# Shaping a minibinder against a flavodoxin-like domain

The target is a flavodoxin-like domain-containing protein from the Leotiomyceta fungi, possibly one domain of a longer chain. Its binding site spans a loop near the N-terminus, exposed strands and their neighbouring helices.

Target sequence: MPFPKPYKLITISTDPERASRMVRKIAEDVKDRYIIIHCVNAARIDEVESLVSLYRPDILVCASMWSSDQSAEIKRIARTAVPGLRCYVVPQGMQAERGSEATTEHVKNQLPKIIDGDLGLK

The binder is a helical protein of 92 residues.

Starting binder: SSLSLEEQKMRLFDELADLFEEFPKVKGKSKKLKEAYSKAKEKFRKFNQSEEPSEEEMKELAKYIEEFRKELEKEKKKQKKKKKKKKKKKKQ

Here is the predicted structure of the unmutated complex.
């Protein structure tokens, strides 16, 4: 087996502790394939440019509390700062409707597509 | 210095990411290097299980990262020396 590759990940979430718990669970579950390094969480849209520019992550996960307009703006700001950044937007309301465990499982299942496929670049 | 625990964590994570990226690229992997890699990986995993890591936990992680860095640099220097010797033999 090849050694797992590291990926720096930023979350955009108004609930940084919940975001941290989600990423920790994902990182443990995928540790044989990826080393996920949760660098930072941006709790407000006005933090996105500076934090993305500073940390230069490989992956951005936009949590489910943001509207479609807000998540589109987050992606635009982030990709302007780091062109080619792999961005994934959790469908709005998923956390509220399905809870933390289901949301965590959802993001985990998307991760290979985000890293290896076209999903994160859209 | 006045670095917050979060800023200290960020710096450790950046260094660890760099080391994890470089480790597969090193042509030879000594027993000590493999052990340092495994120990750093396991320490990082345990570090992430803590919801609010302490200054002591930060210092412990930093020690494992430093040992991993030292063994990686030692192996890189060894490979450079082997390449120089091989080039001299080919020119003769």
């Amino acid at each position: 087996m090849p050694f797992p590759k590291p990926y720096k990940l930023i979350t955009i979430s108004t609930d940084p502790e919940r975001a941290s718990r989600m990423v920790r669970k994902i990182a443990e579950d995928v540790k044989d394939r990826y080393i996920i390094i949760h660098c930072v969480n941006a709790a407000r849209i006005d933090e996105v440019e500076s934090l993305v520019s500073l940390y230069r992550p490989d992956i951005l996960v936009c949590a489910s509390m943001w509207s479609s307009d807000q998540s589109a703006e987050i992606k635009r700001i982030a990709r302007t700062a780091v062109p080619g950044l792999r961005c994934y937007v959790v469908p709005q309301g998923m956390q509220a409707e399905r809870g933390s465990e289901a949301t965590t499982e959802h993001v985990k299942n998307q991760l290979p597509k985000i890293i290896d496929g076209d999903l994160g670049l859209k | 210095s006045s670095l917050s625990l979060e800023e200290q964590k960020m710096r450790l994570f950046d260094e660890l990411a760099d080391l994890f990226e470089e480790f597969p690229k090193v042509k030879g992997k000594s027993k000590k290097l493999k052990e340092a890699y495994s120990k750093a990986k396991e320490k990082f995993r345990k570090f992430n299980q803590s919801e609010e890591p302490s200054e002591e936990e930060m210092k412990e992680l930093a020690k494992y990262i430093e040992e991993f860095r030292k063994e990686l640099e030692k192996e890189k220097k060894k490979q450079k020396k082997k390449k120089k010797k091989k080039k001299k033999k080919k020119k003769q």

All structures and changes in binding described here are computed, and none is confirmed by measurement. Each candidate adds binder substitutions to the parent, the best design at that point, and is compared with it.

## The binder's helices and connecting loop

What do M10Y in helix 1 and S50Y in a loop do together? They are predicted to weaken binding. Met10 rests against the target's Tyr55, and its replacement also reaches His38, Cys39 and Val40. Tyr50 grazes the target's Arg24, and binder Glu51 gains a salt bridge to Arg21. These added contacts do not explain the decline.

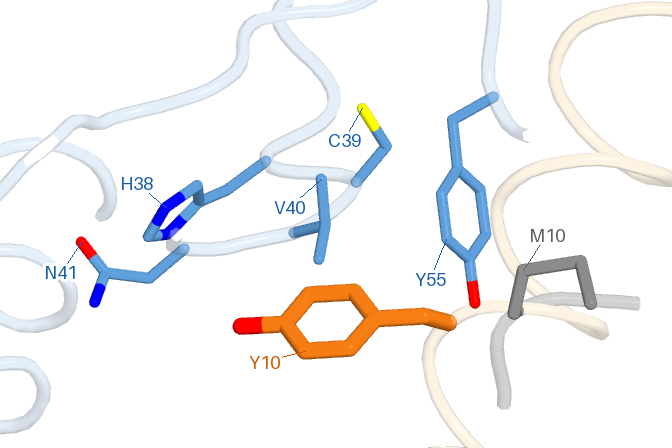
M10Y near target His38, Cys39, Val40 and Tyr55, with old side chains gray, new ones orange and target residues blue throughout the close-ups. Dashes in these pictures mark polar contacts in a single prediction; the description keeps to bonds found in a majority of the models.

How does R45I fare in helix 2? It underperforms badly in silico. Arg45 forms a salt bridge with the target's Glu28, despite the like-charged Lys31 nearby. Isoleucine only leans on Lys31. Binder Gln49 picks up a hydrogen bond to Glu28, but that apparently cannot replace the charge pair.

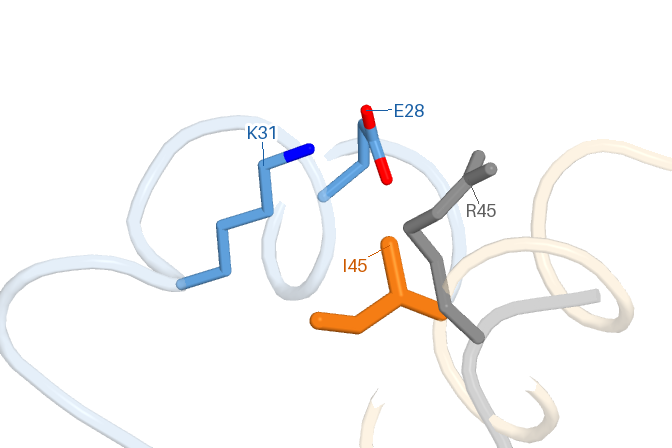
R45I beside target Glu28 and Lys31.

What follows from F23A in helix 1? The candidate is expected to be a much weaker binder. Phe23 lies against the target's Phe3, and with alanine no reliable bound arrangement emerges. A methyl group probably covers too little of that ring.

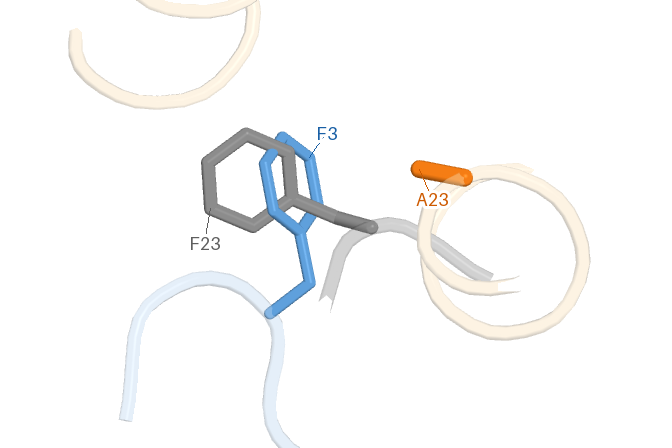
F23A beside target Phe3.

What about F20Y, one turn earlier? It is predicted to be very harmful. Phe20 sits against the target's Pro6 and Ile35. Tyrosine keeps both and adds Ile37, while binder Ala17 loses touch with target Lys8. The hydroxyl may suit this nonpolar patch poorly and nudge the helix aside.

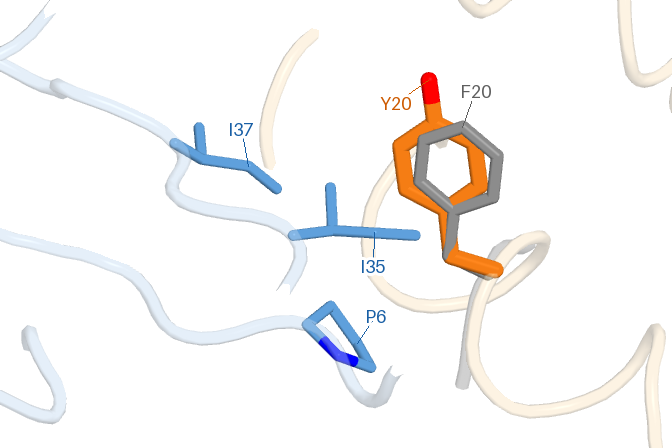
F20Y among target Pro6, Ile35 and Ile37.

How do D14L and F20W combine in helix 1? The pair is predicted to weaken binding sharply, and its placement on the target is uncertain. Leucine removes a negative charge near the target's Lys8, while tryptophan may crowd Pro6 and Ile35. Either could be responsible.

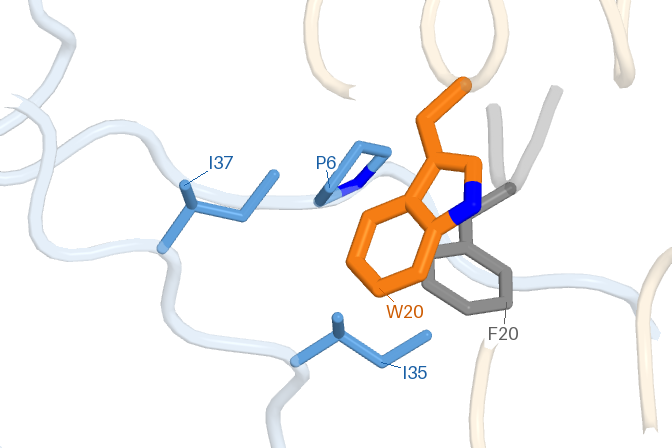
F20W with target Pro6, Ile35 and Ile37.

What happens with Y37F and R45T in helix 2? This candidate falls far below the parent in silico, without a dependable docked structure. Tyr37, which touches the target's Phe3, loses only its hydroxyl. Threonine cannot make the Glu28 salt bridge, so R45I makes it the likelier culprit, though the two are not separated.

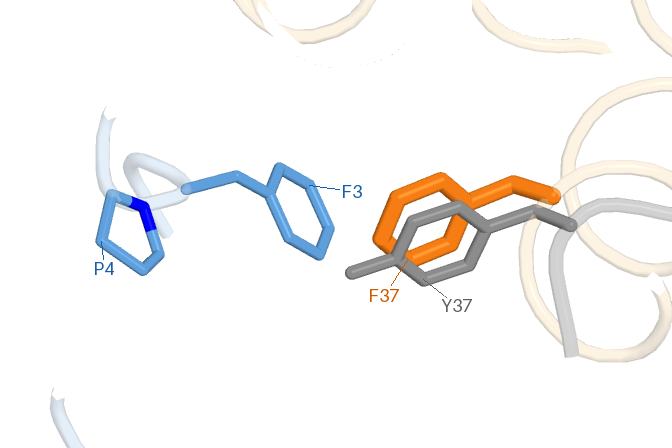
Y37F near target Phe3 and Pro4.

And A17D with F23L, both in helix 1? A far weaker binder is expected, with no settled binding mode. Aspartate puts a charge where Ala17 nestles against the target's Lys8, and leucine removes a ring facing Phe3. Opposite charges can attract, but burying one in a tight space may be costly.

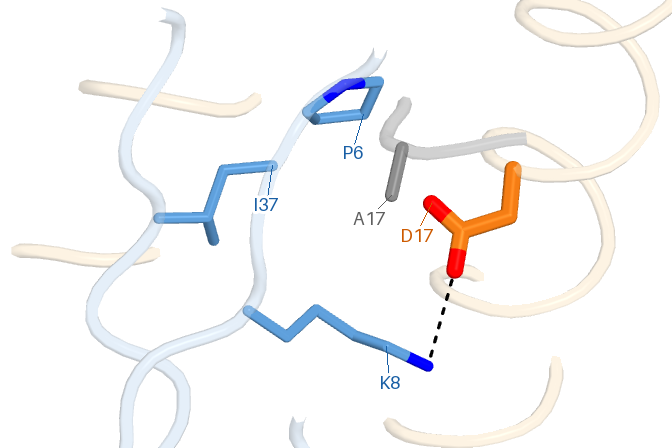
A17D near target Pro6, Lys8 and Ile37.

What does Q49K do at the end of helix 2? It is predicted to be harmful. Both side chains merely brush the target's Arg24, so contacts reveal little. Repulsion between lysine and arginine is a plausible cause.

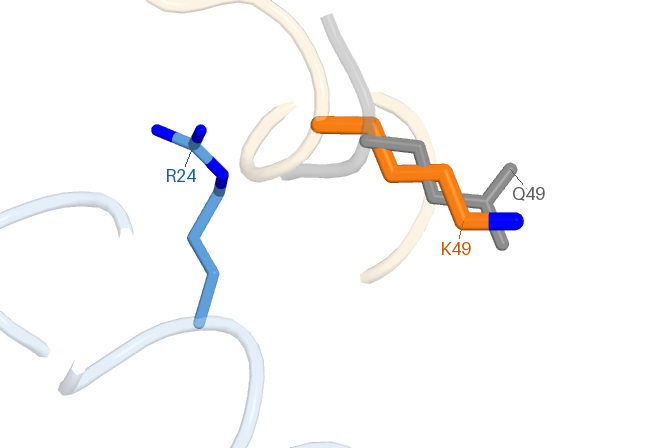
Q49K beside target Arg24.

## Along the target's strands and neighbouring helices

Where does F13L in helix 1 lead? It is predicted to strengthen binding greatly. Phe13 contacts the target's Ile37, whereas leucine meets both Ile37 and Cys39. The smaller, branched side chain probably fits this hydrophobic surface more closely than a rigid ring. This candidate becomes the parent.

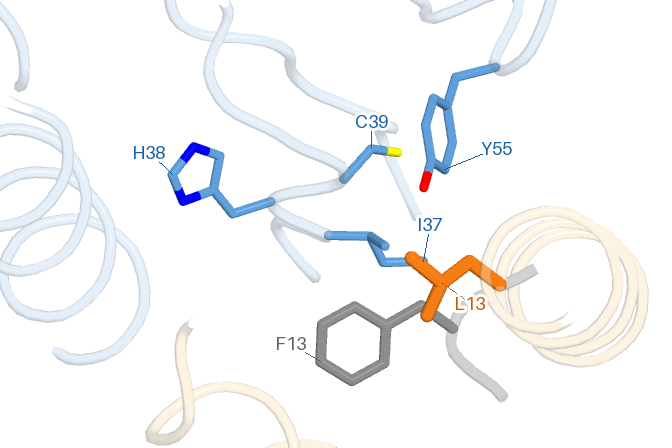
F13L among target Ile37, His38, Cys39 and Tyr55.

What comes of pairing E6P with F23L in helix 1? The candidate underperforms by a wide margin in silico. Glu6 lies along the target's Leu54 and Tyr55 and hydrogen-bonds to the latter. Proline retains only a backbone hydrogen bond to Tyr55. Leu23 still reaches target Phe3, though without aromatic contact, so both changes may contribute.

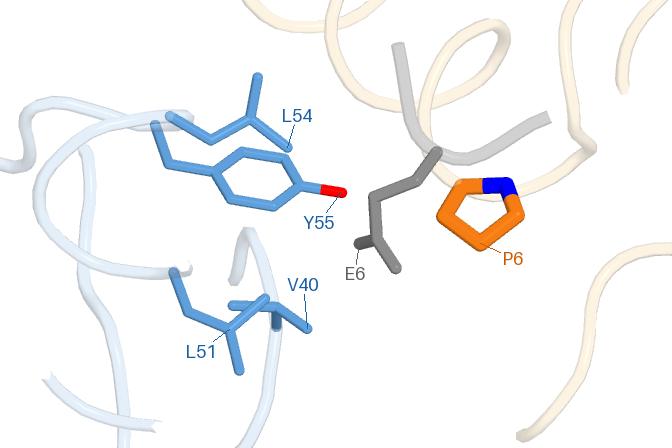
E6P near target Val40, Leu51, Leu54 and Tyr55.

How do D14E and A17I fare on the same helix? They are predicted to be very harmful, and the complex cannot be modelled with confidence. In this parent, Asp14 forms a salt bridge with the target's Lys8, which Ala17 also touches. Glutamate keeps the charge but lengthens the reach, while isoleucine adds bulk that may not fit.

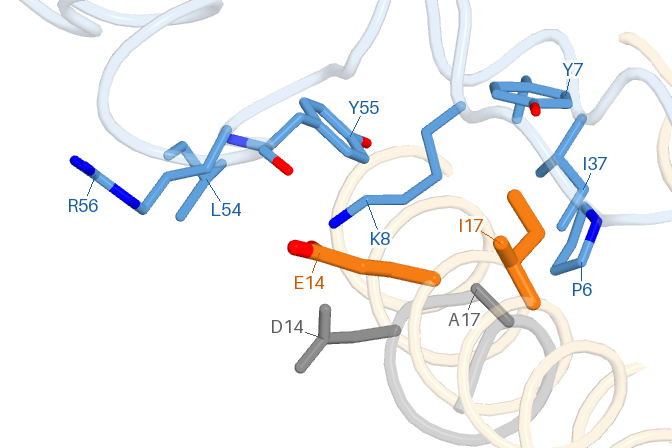
D14E and A17I laid onto the parent's pose, near target Pro6, Lys8 and Ile37.

What is the effect of E6Y with L13V? Binding is predicted to weaken greatly, and the binder finds no clear position. Tyrosine replaces the carboxylate beside the target's Tyr55 with a bulky ring. Valine may be too short to span Ile37 and Cys39, and it also favors helices less than leucine.

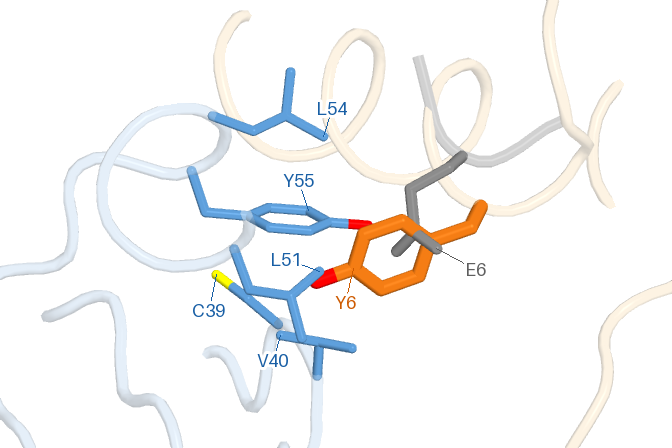
E6Y laid onto the parent's pose, near target Leu51, Leu54 and Tyr55.

What if F20E in helix 1 accompanies Q49R in helix 2? The result is expected to be a much weaker binder, with unresolved docking. Glutamate brings charge to the target's nonpolar Pro6 and Ile35, and arginine brings like charge toward Arg24. Both echo earlier losses at these positions.

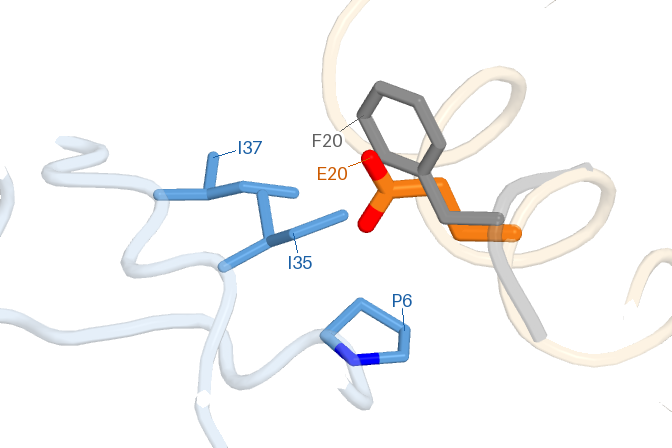
F20E laid onto the parent's pose, near target Pro6, Ile35 and Ile37.

Does Y64D, in helix 3, matter? It is predicted to be severely harmful, leaving the bound geometry in doubt. Tyr64 has no lasting contact with the target, so the interface offers no explanation. Its ring may support the binder's own fold.

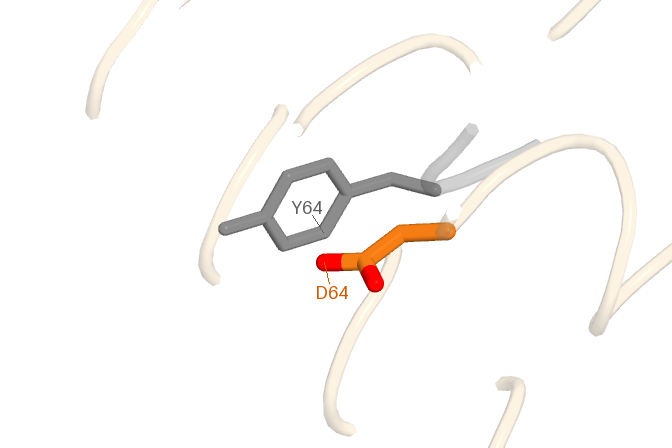
Y64D, with no target residue close enough to draw.

What do K41Y and N48Q bring to helix 2? Together they outperform the parent in silico. Lys41 only skims the target's Ile35, while tyrosine settles against it. Asn48 lightly touches target Arg24 and His38, but the longer glutamine hydrogen-bonds to the backbone of Ile36 and His38, presumably satisfying an exposed strand edge.

Binder Arg45 also regains its Glu28 salt bridge, again near Lys31, and Gln49 rests on target Arg24. Neither substitution can take sole credit, and both pass into the new parent.

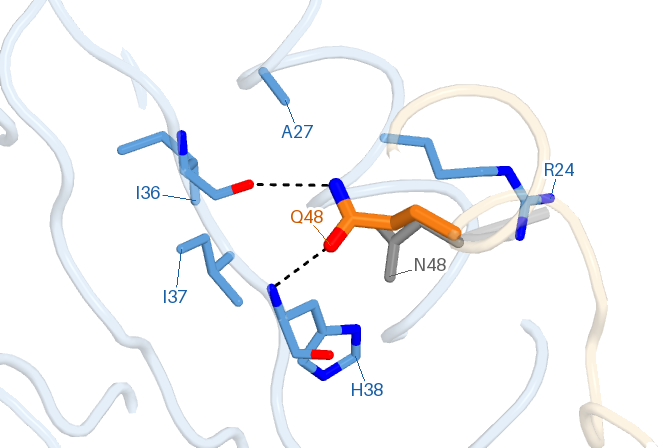
N48Q with target Arg24, Ile36, Ile37 and His38.

## Around the rim of the interface

How does F23N behave in helix 1? It is predicted to weaken binding. Asparagine hardly reaches the target's Phe3, and although binder Arg45 no longer sits close to target Lys31, that does not compensate. As with alanine, lost hydrophobic cover is the likely cause.

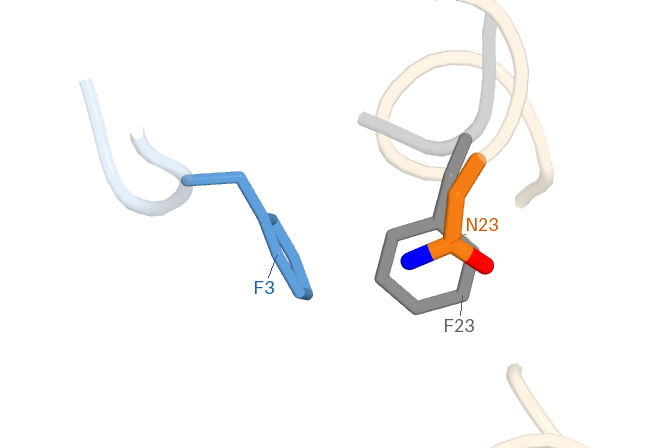
F23N beside target Phe3.

What changes with K34L in helix 2 and E67A in helix 3? The pair is predicted to be harmless, but no help. Neither original residue holds a steady contact. Leu34 just grazes the target's Phe3 and Ala67 stays uninvolved, so the parent is kept.

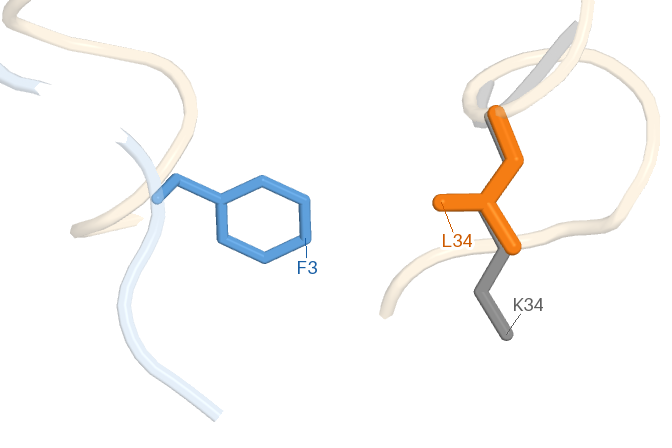
K34L near target Phe3.

What about M10A in helix 1 with E51L in the loop? The candidate performs about level with the parent in silico. Alanine keeps methionine's contacts with the target's Leu54 and Tyr55. Position 51 trades target Glu17 for Ser20, His38, Val40 and Asn41, and binder Phe44 adds Ile35. Gains and losses may cancel, and neither substitution is retained.

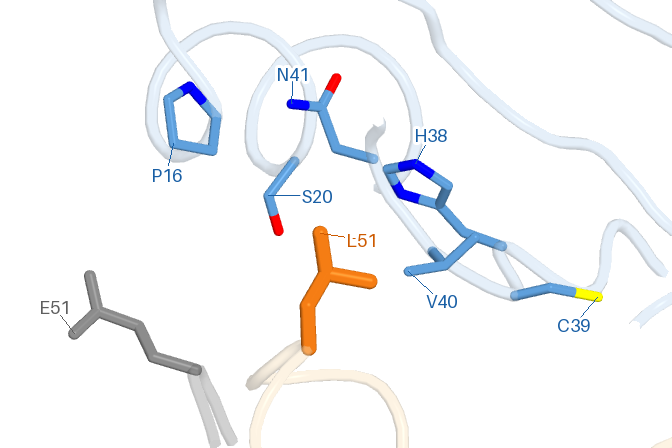
E51L near target Ser20, His38, Val40 and Asn41, with the old binder laid onto the new pose.

How does E6Q in helix 1 combine with E51M? Predicted binding is essentially unchanged. Gln6 keeps a side-chain hydrogen bond to the target's Tyr55 but loses the backbone one and the Leu54 contact. Met51 shifts to target Ser20, His38 and Val40. Binder Phe44 gains Ile35 and Gln48 gains Ile37, while Gln49 leaves Arg24. The parent stays.

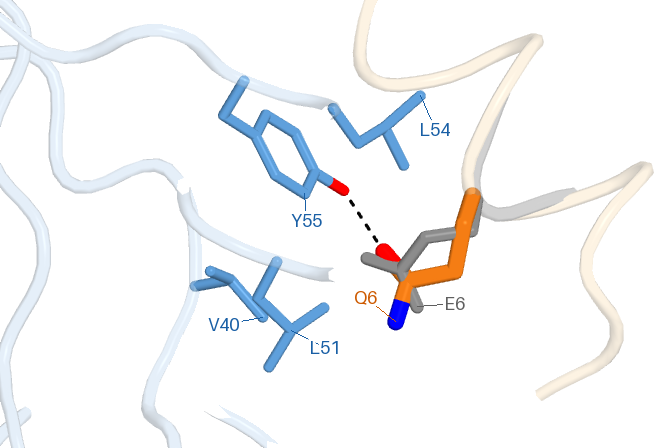
E6Q near target Val40, Leu51, Leu54 and Tyr55.

## The whole interface

The best design carries F13L, K41Y and N48Q. It is expected to be a far stronger binder than the start, and its interface is modelled with confidence.

Final binder: SSLSLEEQKMRLLDELADLFEEFPKVKGKSKKLKEAYSKAYEKFRKFQQSEEPSEEEMKELAKYIEEFRKELEKEKKKQKKKKKKKKKKKKQ

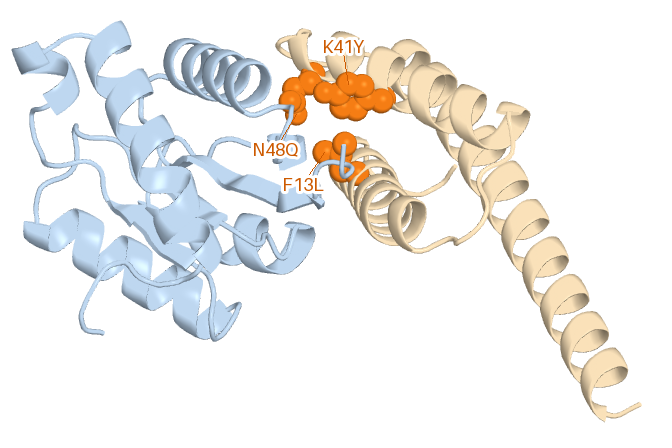
The final complex, with the target pale blue, the binder pale orange and side chains that differ from the start as orange spheres.

The predictions favor a closely fitted hydrophobic centre: binder Leu13 against target Ile37 and Cys39, Phe20 against Pro6 and Ile35, and Phe23 against Phe3. Binder Pro24, Lys29 and Tyr37 also surround Phe3, and Phe44 helps cover Ile37. Tyr41 over Ile35 and Gln48 at the strand backbone are favored as a pair.

Around that centre, they favor Arg45 opposite target Glu28 and a neutral residue at 49 beside Arg24. Paired substitutions tentatively support Asp14 and a small Ala17 by target Lys8, and a flexible hydrogen-bonding side chain at 6 by Tyr55.

The modelled results argue against enlarging or charging position 20, shrinking position 23, or putting aspartate in place of Tyr64. Positions 34, 51 and 67 appear more forgiving, but extra contacts at the rim bring no predicted gain in the combinations tried.